# Mutating a minibinder against the leucine-responsive regulatory protein

## The starting design

The target is the leucine-responsive regulatory protein of Pseudomonadota, and the binder is a helical protein of 92 residues.

Target sequence: MKELDKIDFRILKILQQNARIPMTELAEKVGLSTTPVTERVRRLEREHYISGYHAHLNPHLLGKPLLVFVELKLQSKSGNIFEDFKKEVLKIPQIMECHLVSGEYDYLIKVRLPDMSAYRDMLGNILLQLPAASESRSYVVMEEVKENPVLDLD

Starting binder: GERELMAELARLMQELMSLRFRFLEKLRRAKERGRKKRDPKMRREMENMRRQLENLEDQFRRIAKRSGSPRTKRVIRWIREGFESLKELMAQ

Predicted starting complex, target first:
Amino acid sequence: MKELDKIDFRILKILQQNARIPMTELAEKVGLSTTPVTERVRRLEREHYISGYHAHLNPHLLGKPLLVFVELKLQSKSGNIFEDFKKEVLKIPQIMECHLVSGEYDYLIKVRLPDMSAYRDMLGNILLQLPAASESRSYVVMEEVKENPVLDLD
Amino acid sequence: GERELMAELARLMQELMSLRFRFLEKLRRAKERGRKKRDPKMRREMENMRRQLENLEDQFRRIAKRSGSPRTKRVIRWIREGFESLKELMAQ
């Protein structure tokens, strides 16, 4: 297993802030010529330290201002229920995140929706229909204080 | 103050959505088992949920009398719409 050096970490820090930075500018910032920086970036991609590139969208301007976190409890019936649940969740584009969590409930789910009417529909038509879904607890976000996709690499 | 009011509204919102989910879940189970609305057990369960809804709405009316910020007024409207929506659902 190859370890990351200080230059690799600096590249990652810069790319997290601006993934569209020209390689010439990135090279200047890390004190290398363009060729060795380009090869380092390609290695970081091949080795999956960089898992992908995505635009960060403004959900308020795109008509999806409502943010809700949902705890969902499954009725435990068989050892396959959790795999069936995972399979169905992966098919639902409205579900942005789904995590198996500690505590009283089994899953924590993140959704972005246009309004509360859409959320009430999602509860009945999507979340209740997931395998073995039996109880839910909604955390309607009243204020978005901080959402930071950047890892602290210091 | 305003923080206490918002915390009470957040709790009511959460309980209202949880009650909605439980109501729909019980209807789904009753349908899967072939039970009719006239089944005595089903009627007792539905009546218990109606009492829960009435209790939550009484709490809401007392809290909603307080003045608040525009954000608080928006949350109050969301909760009021949620009560009306669930009452309509239960009436079917």

Binder helix 1 lies along the target's helix at Met116–Gln129 and its strand at Ser134–Val140. Binder Met13, Met17 and Phe21 fill the largely hydrophobic surface there, while Gln14 and Ser18 hydrogen-bond to the strand's backbone. Helix 3 adds Trp78, against target Leu66, Met116 and Val140.

All structures and outcomes here are computed estimates, not measurements. Each mutant is made from, and compared with, the best design so far, called the incumbent.

## E25L

Binder Glu25, on helix 1, rests against target Leu128 and Ser134. E25L is predicted to enhance binding and becomes the incumbent. Leucine keeps the same partners and probably suits hydrophobic Leu128 better than a carboxylate does, although binder Phe21 and Arg28 lose some contacts.

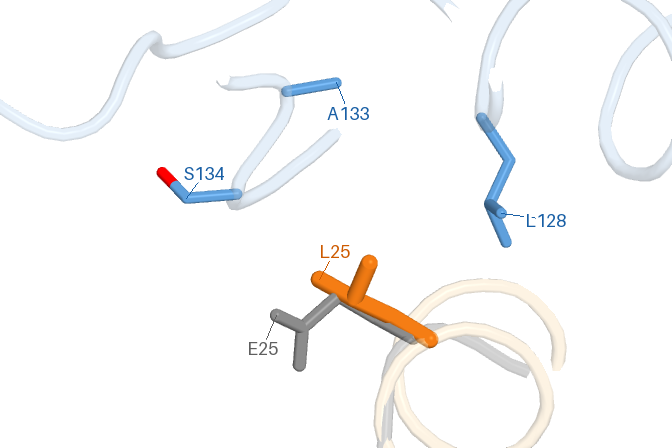
E25L beside target Leu128, Ala133 and Ser134, with the old side chain gray, the new one orange and target residues blue. In every panel, a dashed line is a polar contact in that particular model; the text goes by what most predictions agree on, which may be fewer bonds.

## R20Y and R71L

Binder Arg20, on helix 1, lies against target Arg120 despite their like charges, and Arg71, on helix 3, forms a salt bridge with target Glu143. Together, R20Y and R71L are predicted to be highly detrimental. Both new residues reach the old partners, but the salt bridge goes, as does binder Gln14's hydrogen bond to target Ser138. This mutant alone cannot apportion the loss.

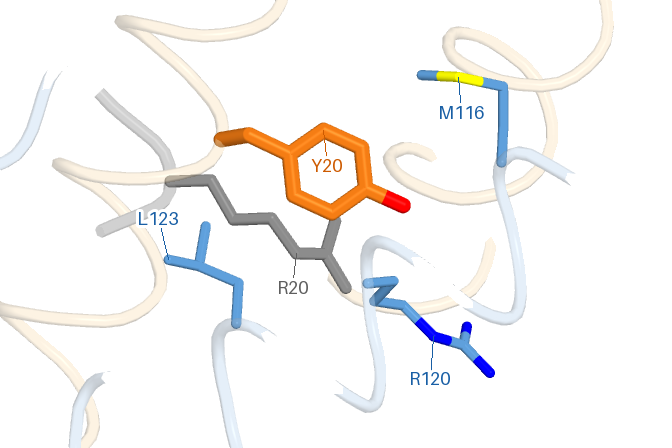
R20Y with target Met116, Arg120 and Leu123.

## M6D and R74Q

Binder Met6, early in helix 1, touches target Met142, while Arg74, on helix 3, has no stable partner. Benchmarked against the incumbent, the double mutant has about the same predicted binding and is not kept. Asp6 still meets Met142 and Gln74 stays free, suggesting that both positions are peripheral.

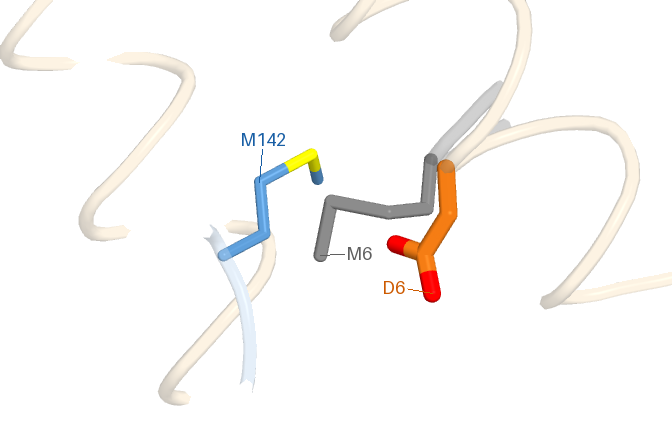
M6D beside target Met142.

## R20Y

Here the only change is to binder Arg20, the neighbor of target Arg120. The modelled complex binds far less tightly than the incumbent. Tyr20 still contacts Arg120, but binder Met13 loses target Met116, Met17 loses Arg120, and Gln14 loses its bond to Ser138. New hydrophobic contacts elsewhere do not compensate. Tyrosine removes a like-charge pairing but seems to shift how helix 1 sits.

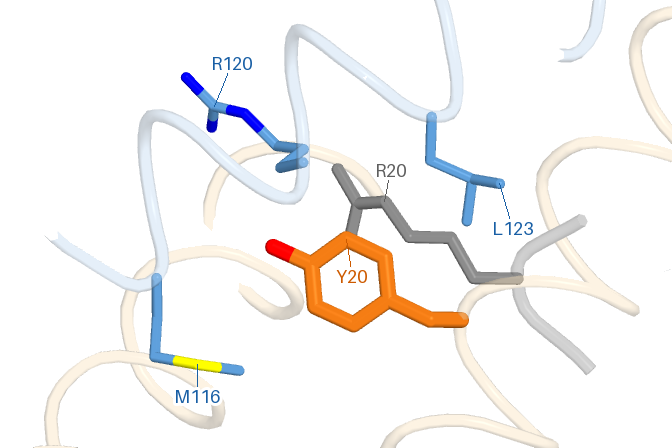
R20Y among target Met116, Arg120 and Leu123.

## R74Q

Binder Arg74, which makes no lasting target contact, is mutated alone. The prediction is essentially unchanged binding, so the incumbent stays. Gln74 finds no partner either. Binder Arg71's salt bridge disappears without evident cost, hinting that it contributes little.

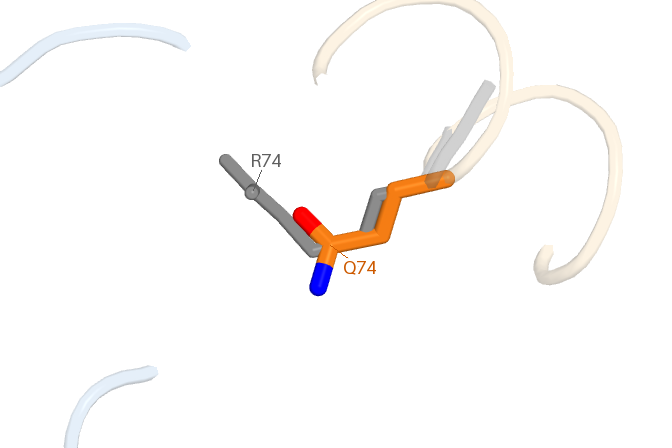
R74Q, with no target residue near enough to draw.

## L9F and R20Y

Binder Leu9, on helix 1, has no consistent target contact, and Arg20 adjoins target Arg120. Applied together, L9F and R20Y are predicted to harm binding severely. Phe9 only grazes target Met142. Tyr20 stays against Arg120, while binder Gln14 and Ser18 both lose their bonds to the strand. R20Y alone could account for the drop.

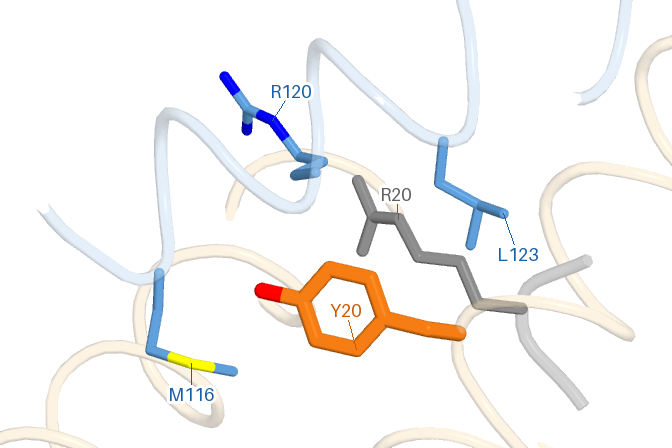
R20Y near target Met116, Arg120 and Leu123.

## A10R and L24K

On helix 1, binder Ala10 brushes target Met142, and Leu24 brushes target Gly124 and Leu128. This mutant ranks far below the incumbent in predicted binding. It cannot be placed reliably on the target, so its contacts are unknown. Long, charged side chains may fit poorly beside these nonpolar residues, but either mutation could be responsible.

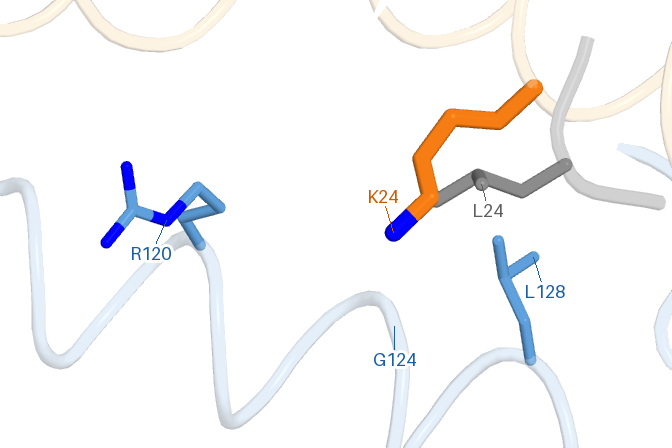
L24K with target Arg120, Gly124 and Leu128.

## W78F

Binder Trp78, on helix 3, spans target Leu66, Met116 and Val140. With W78F, the complex is expected to be much weaker. Phe78 reaches only Met116, so the smaller ring apparently cannot cover the patch that the indole does.

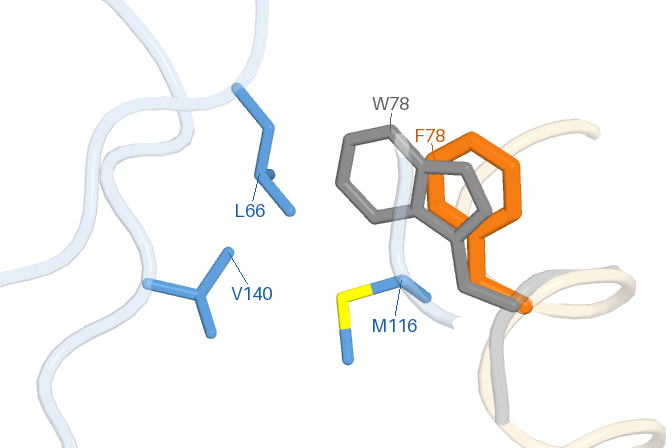
W78F facing target Leu66, Met116 and Val140.

## R71T

Binder Arg71 lies against target Glu143 and pairs with its charge. R71T is predicted to make little difference and is not kept. Thr71 gives up the salt bridge and only skims target Met142. Such ion pairs often add little where water competes for the charges, which may apply here.

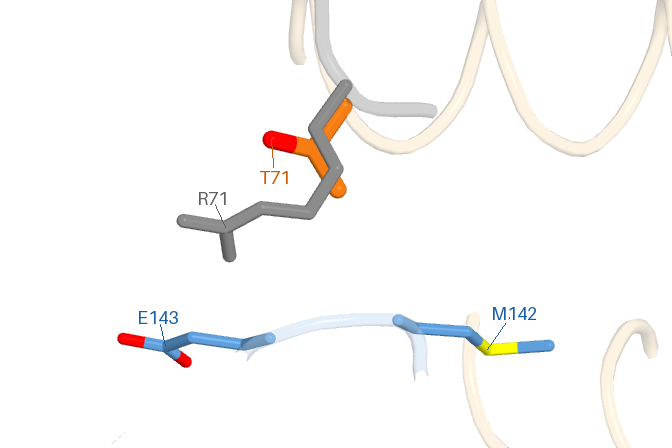
R71T near target Met142 and Glu143.

## R20K

Lysine replaces binder Arg20, keeping a positive charge next to target Arg120. The predicted effect is strongly detrimental, and no reliable binding pose emerges. Since tyrosine also fares badly, neither charge nor a flat group alone seems enough. Arginine's guanidinium, which can stack on another despite the repulsion, may be what matters.

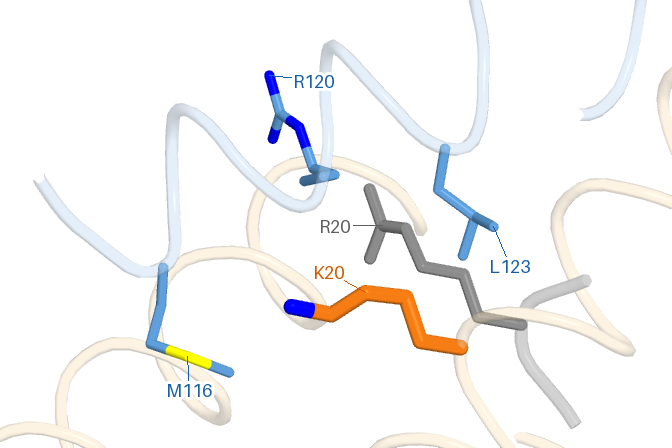
R20K with target Met116, Arg120 and Leu123.

## Q14L and V75W

Binder Gln14, on helix 1, touches target Arg137 and hydrogen-bonds to the Ser138 backbone. Binder Val75, on helix 3, touches target Met142. Against the incumbent, this pair ranks far lower for predicted binding. Leu14 meets target Arg137 and Tyr139 but cannot make the hydrogen bond, and binder Ser18 loses its bond too. Trp75 spreads over target Leu66, Val140 and Met142, while binder Trp78 loses Leu66. Lost polar anchoring, crowding or both could be the cause.

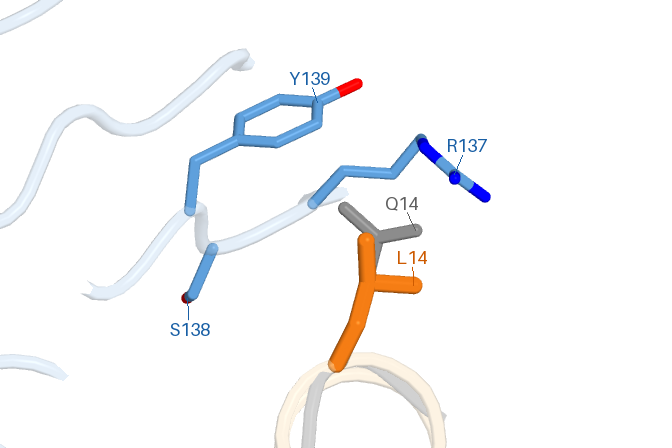
Q14L beside target Arg137, Ser138 and Tyr139.

## Q14T and E81M

Binder Gln14 contacts target Arg137 and Ser138, while Glu81, on helix 3, just reaches target Arg120. The double mutant is modelled to bind less tightly. Thr14 preserves the backbone hydrogen bond but loses Arg137, which now pairs with binder Glu15. Met81 remains marginal, and binder Trp78 loses target Val140. Shortening residue 14 or removing a negative charge near Arg120 might explain the decline.

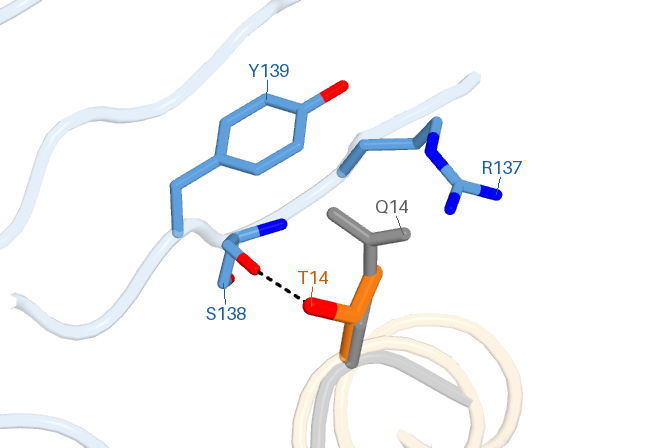
Q14T beside target Arg137, Ser138 and Tyr139.

## R29S and E81W

Binder Arg29, on helix 1, hydrogen-bonds to target Gln75, and Glu81 sits at the fringe of target Arg120. The prediction for R29S with E81W is sharply reduced binding. Ser29 loses hold of the target. Trp81 lies against target Ser117 and Arg120, while binder Met17 loses Arg120 and Ser138. The missing bond or the added bulk could be at fault.

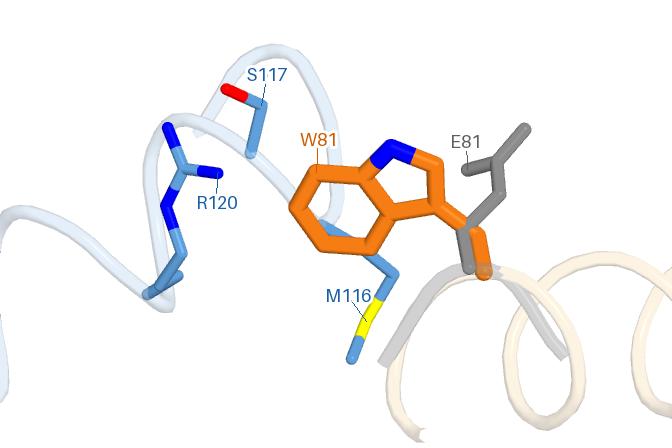
E81W with target Met116, Ser117 and Arg120.

## M17G and W78M

Binder Met17 nestles among target Met116, Tyr119, Arg120, Leu123 and Ser138, and Trp78 covers target Leu66, Met116 and Val140. Together, these mutations are predicted to be detrimental. Gly17 makes only glancing contact with Tyr119 and Leu123, and Met78 retains just Met116. Lost hydrophobic packing is the likely reason, though the contacts do not explain why the drop is milder than with W78F.

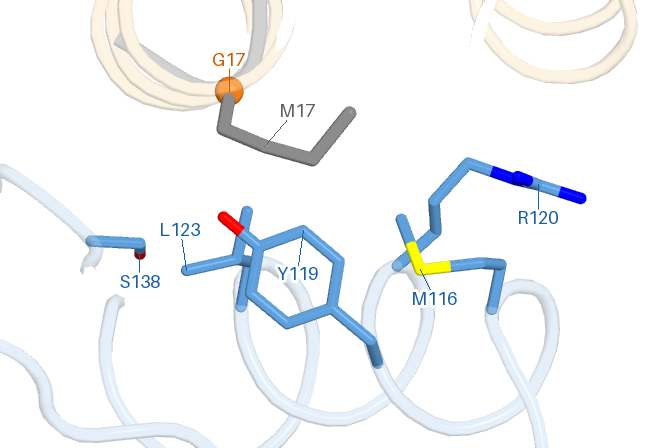
M17G amid target Met116, Tyr119, Arg120, Leu123 and Ser138.

## M6D and R28K

Binder Met6 touches target Met142. Binder Arg28, on helix 1, contacts target Leu128 and Gln129 and hydrogen-bonds to the Leu128 backbone. This mutant ranks higher for predicted binding and becomes the incumbent, joining both mutations to E25L. Asp6 keeps Met142, Lys28 keeps only the packing against Leu128, and binder Arg71 picks up Met142. These contacts do not readily explain the gain. M6D was neutral alongside R74Q, but R28K is untested alone, so the credit stays with the pair.

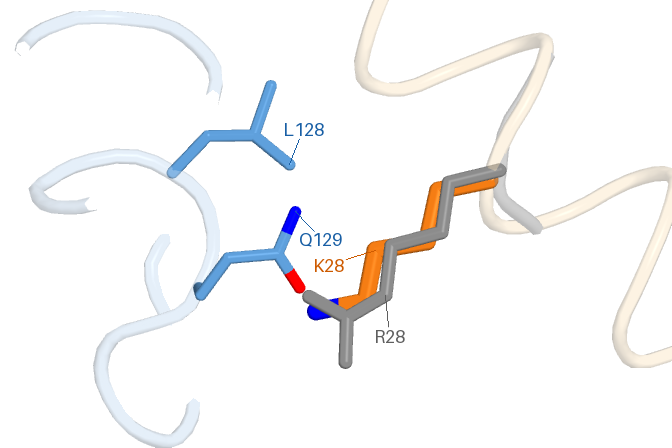
R28K beside target Leu128 and Gln129.

## R20Y with Asp6 and Lys28 in place

In the updated incumbent, binder Arg20 still lies against target Arg120. The R20Y complex is computed to bind far less tightly. Tyr20 contacts target Tyr119 as well as Arg120, but binder Met13, Gln14 and Met17 suffer the same losses as in the earlier single mutant. The recurrence supports the idea that tyrosine reseats helix 1.

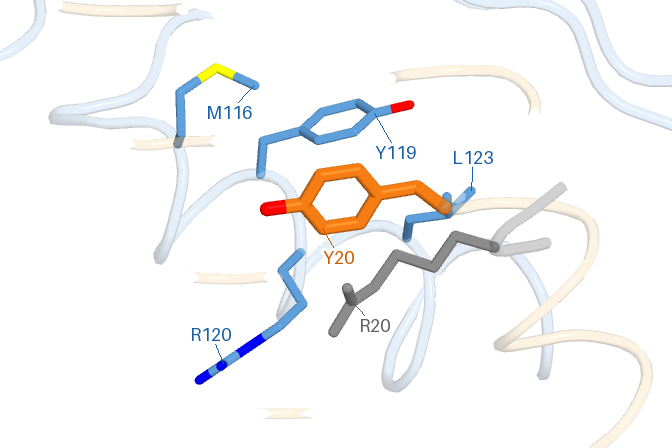
R20Y with target Met116, Tyr119, Arg120 and Leu123.

## M13F

Binder Met13, on helix 1, fits against target Met116 and Val140. M13F is predicted to reduce binding. Phe13 keeps those partners and adds target Tyr119 and Ser138, but binder Met17 loses target Arg120 and Arg71 loses Met142. The rigid ring may crowd a site that flexible methionine fits.

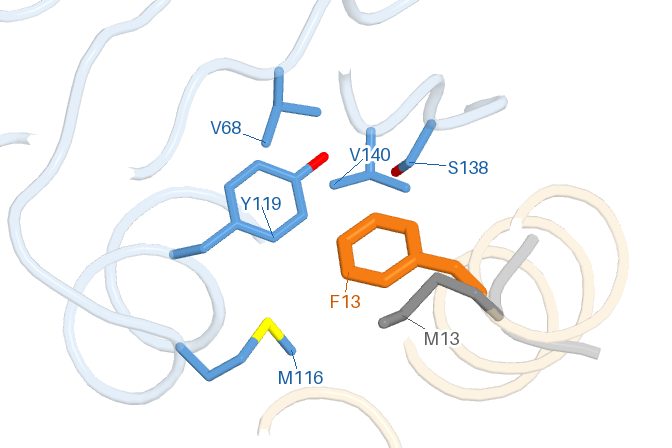
M13F among target Val68, Met116, Tyr119, Ser138 and Val140.

## The final design

The best design carries M6D, E25L and R28K. It is predicted to bind better than the starting design, and its interface is modelled with confidence.

Final binder: GERELDAELARLMQELMSLRFRFLLKLKRAKERGRKKRDPKMRREMENMRRQLENLEDQFRRIAKRSGSPRTKRVIRWIREGFESLKELMAQ

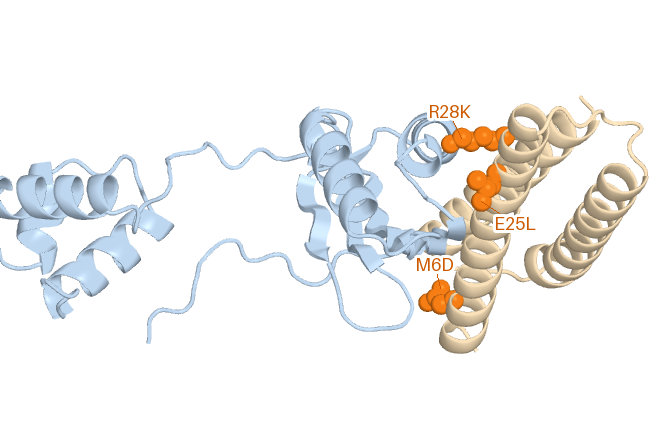
The final complex, with the target pale blue, the binder pale orange and side chains that differ from the start as orange spheres.

## What this target wants

The predictions favor a hydrophobic core of binder Met13, Met17 and Phe21 along the target's helix and strand, although Phe21 was never varied. They favor tryptophan at 78 over target Leu66, Met116 and Val140, leucine at 25 against target Leu128, and arginine at 20 despite neighboring target Arg120. Binder Gln14 and Ser18 are worth keeping as polar anchors, since their backbone hydrogen bonds often vanish in weaker mutants.

Binder positions 6, 71 and 74 appear tolerant, and Asp6 with Lys28 is favored as a pair.

The predictions argue against tyrosine or lysine at 20, a smaller side chain at 78 and phenylalanine at 13. New positive charges at 10 and 24, and tryptophan at 75 or 81, are also suspect, though each was tested only in a double mutant.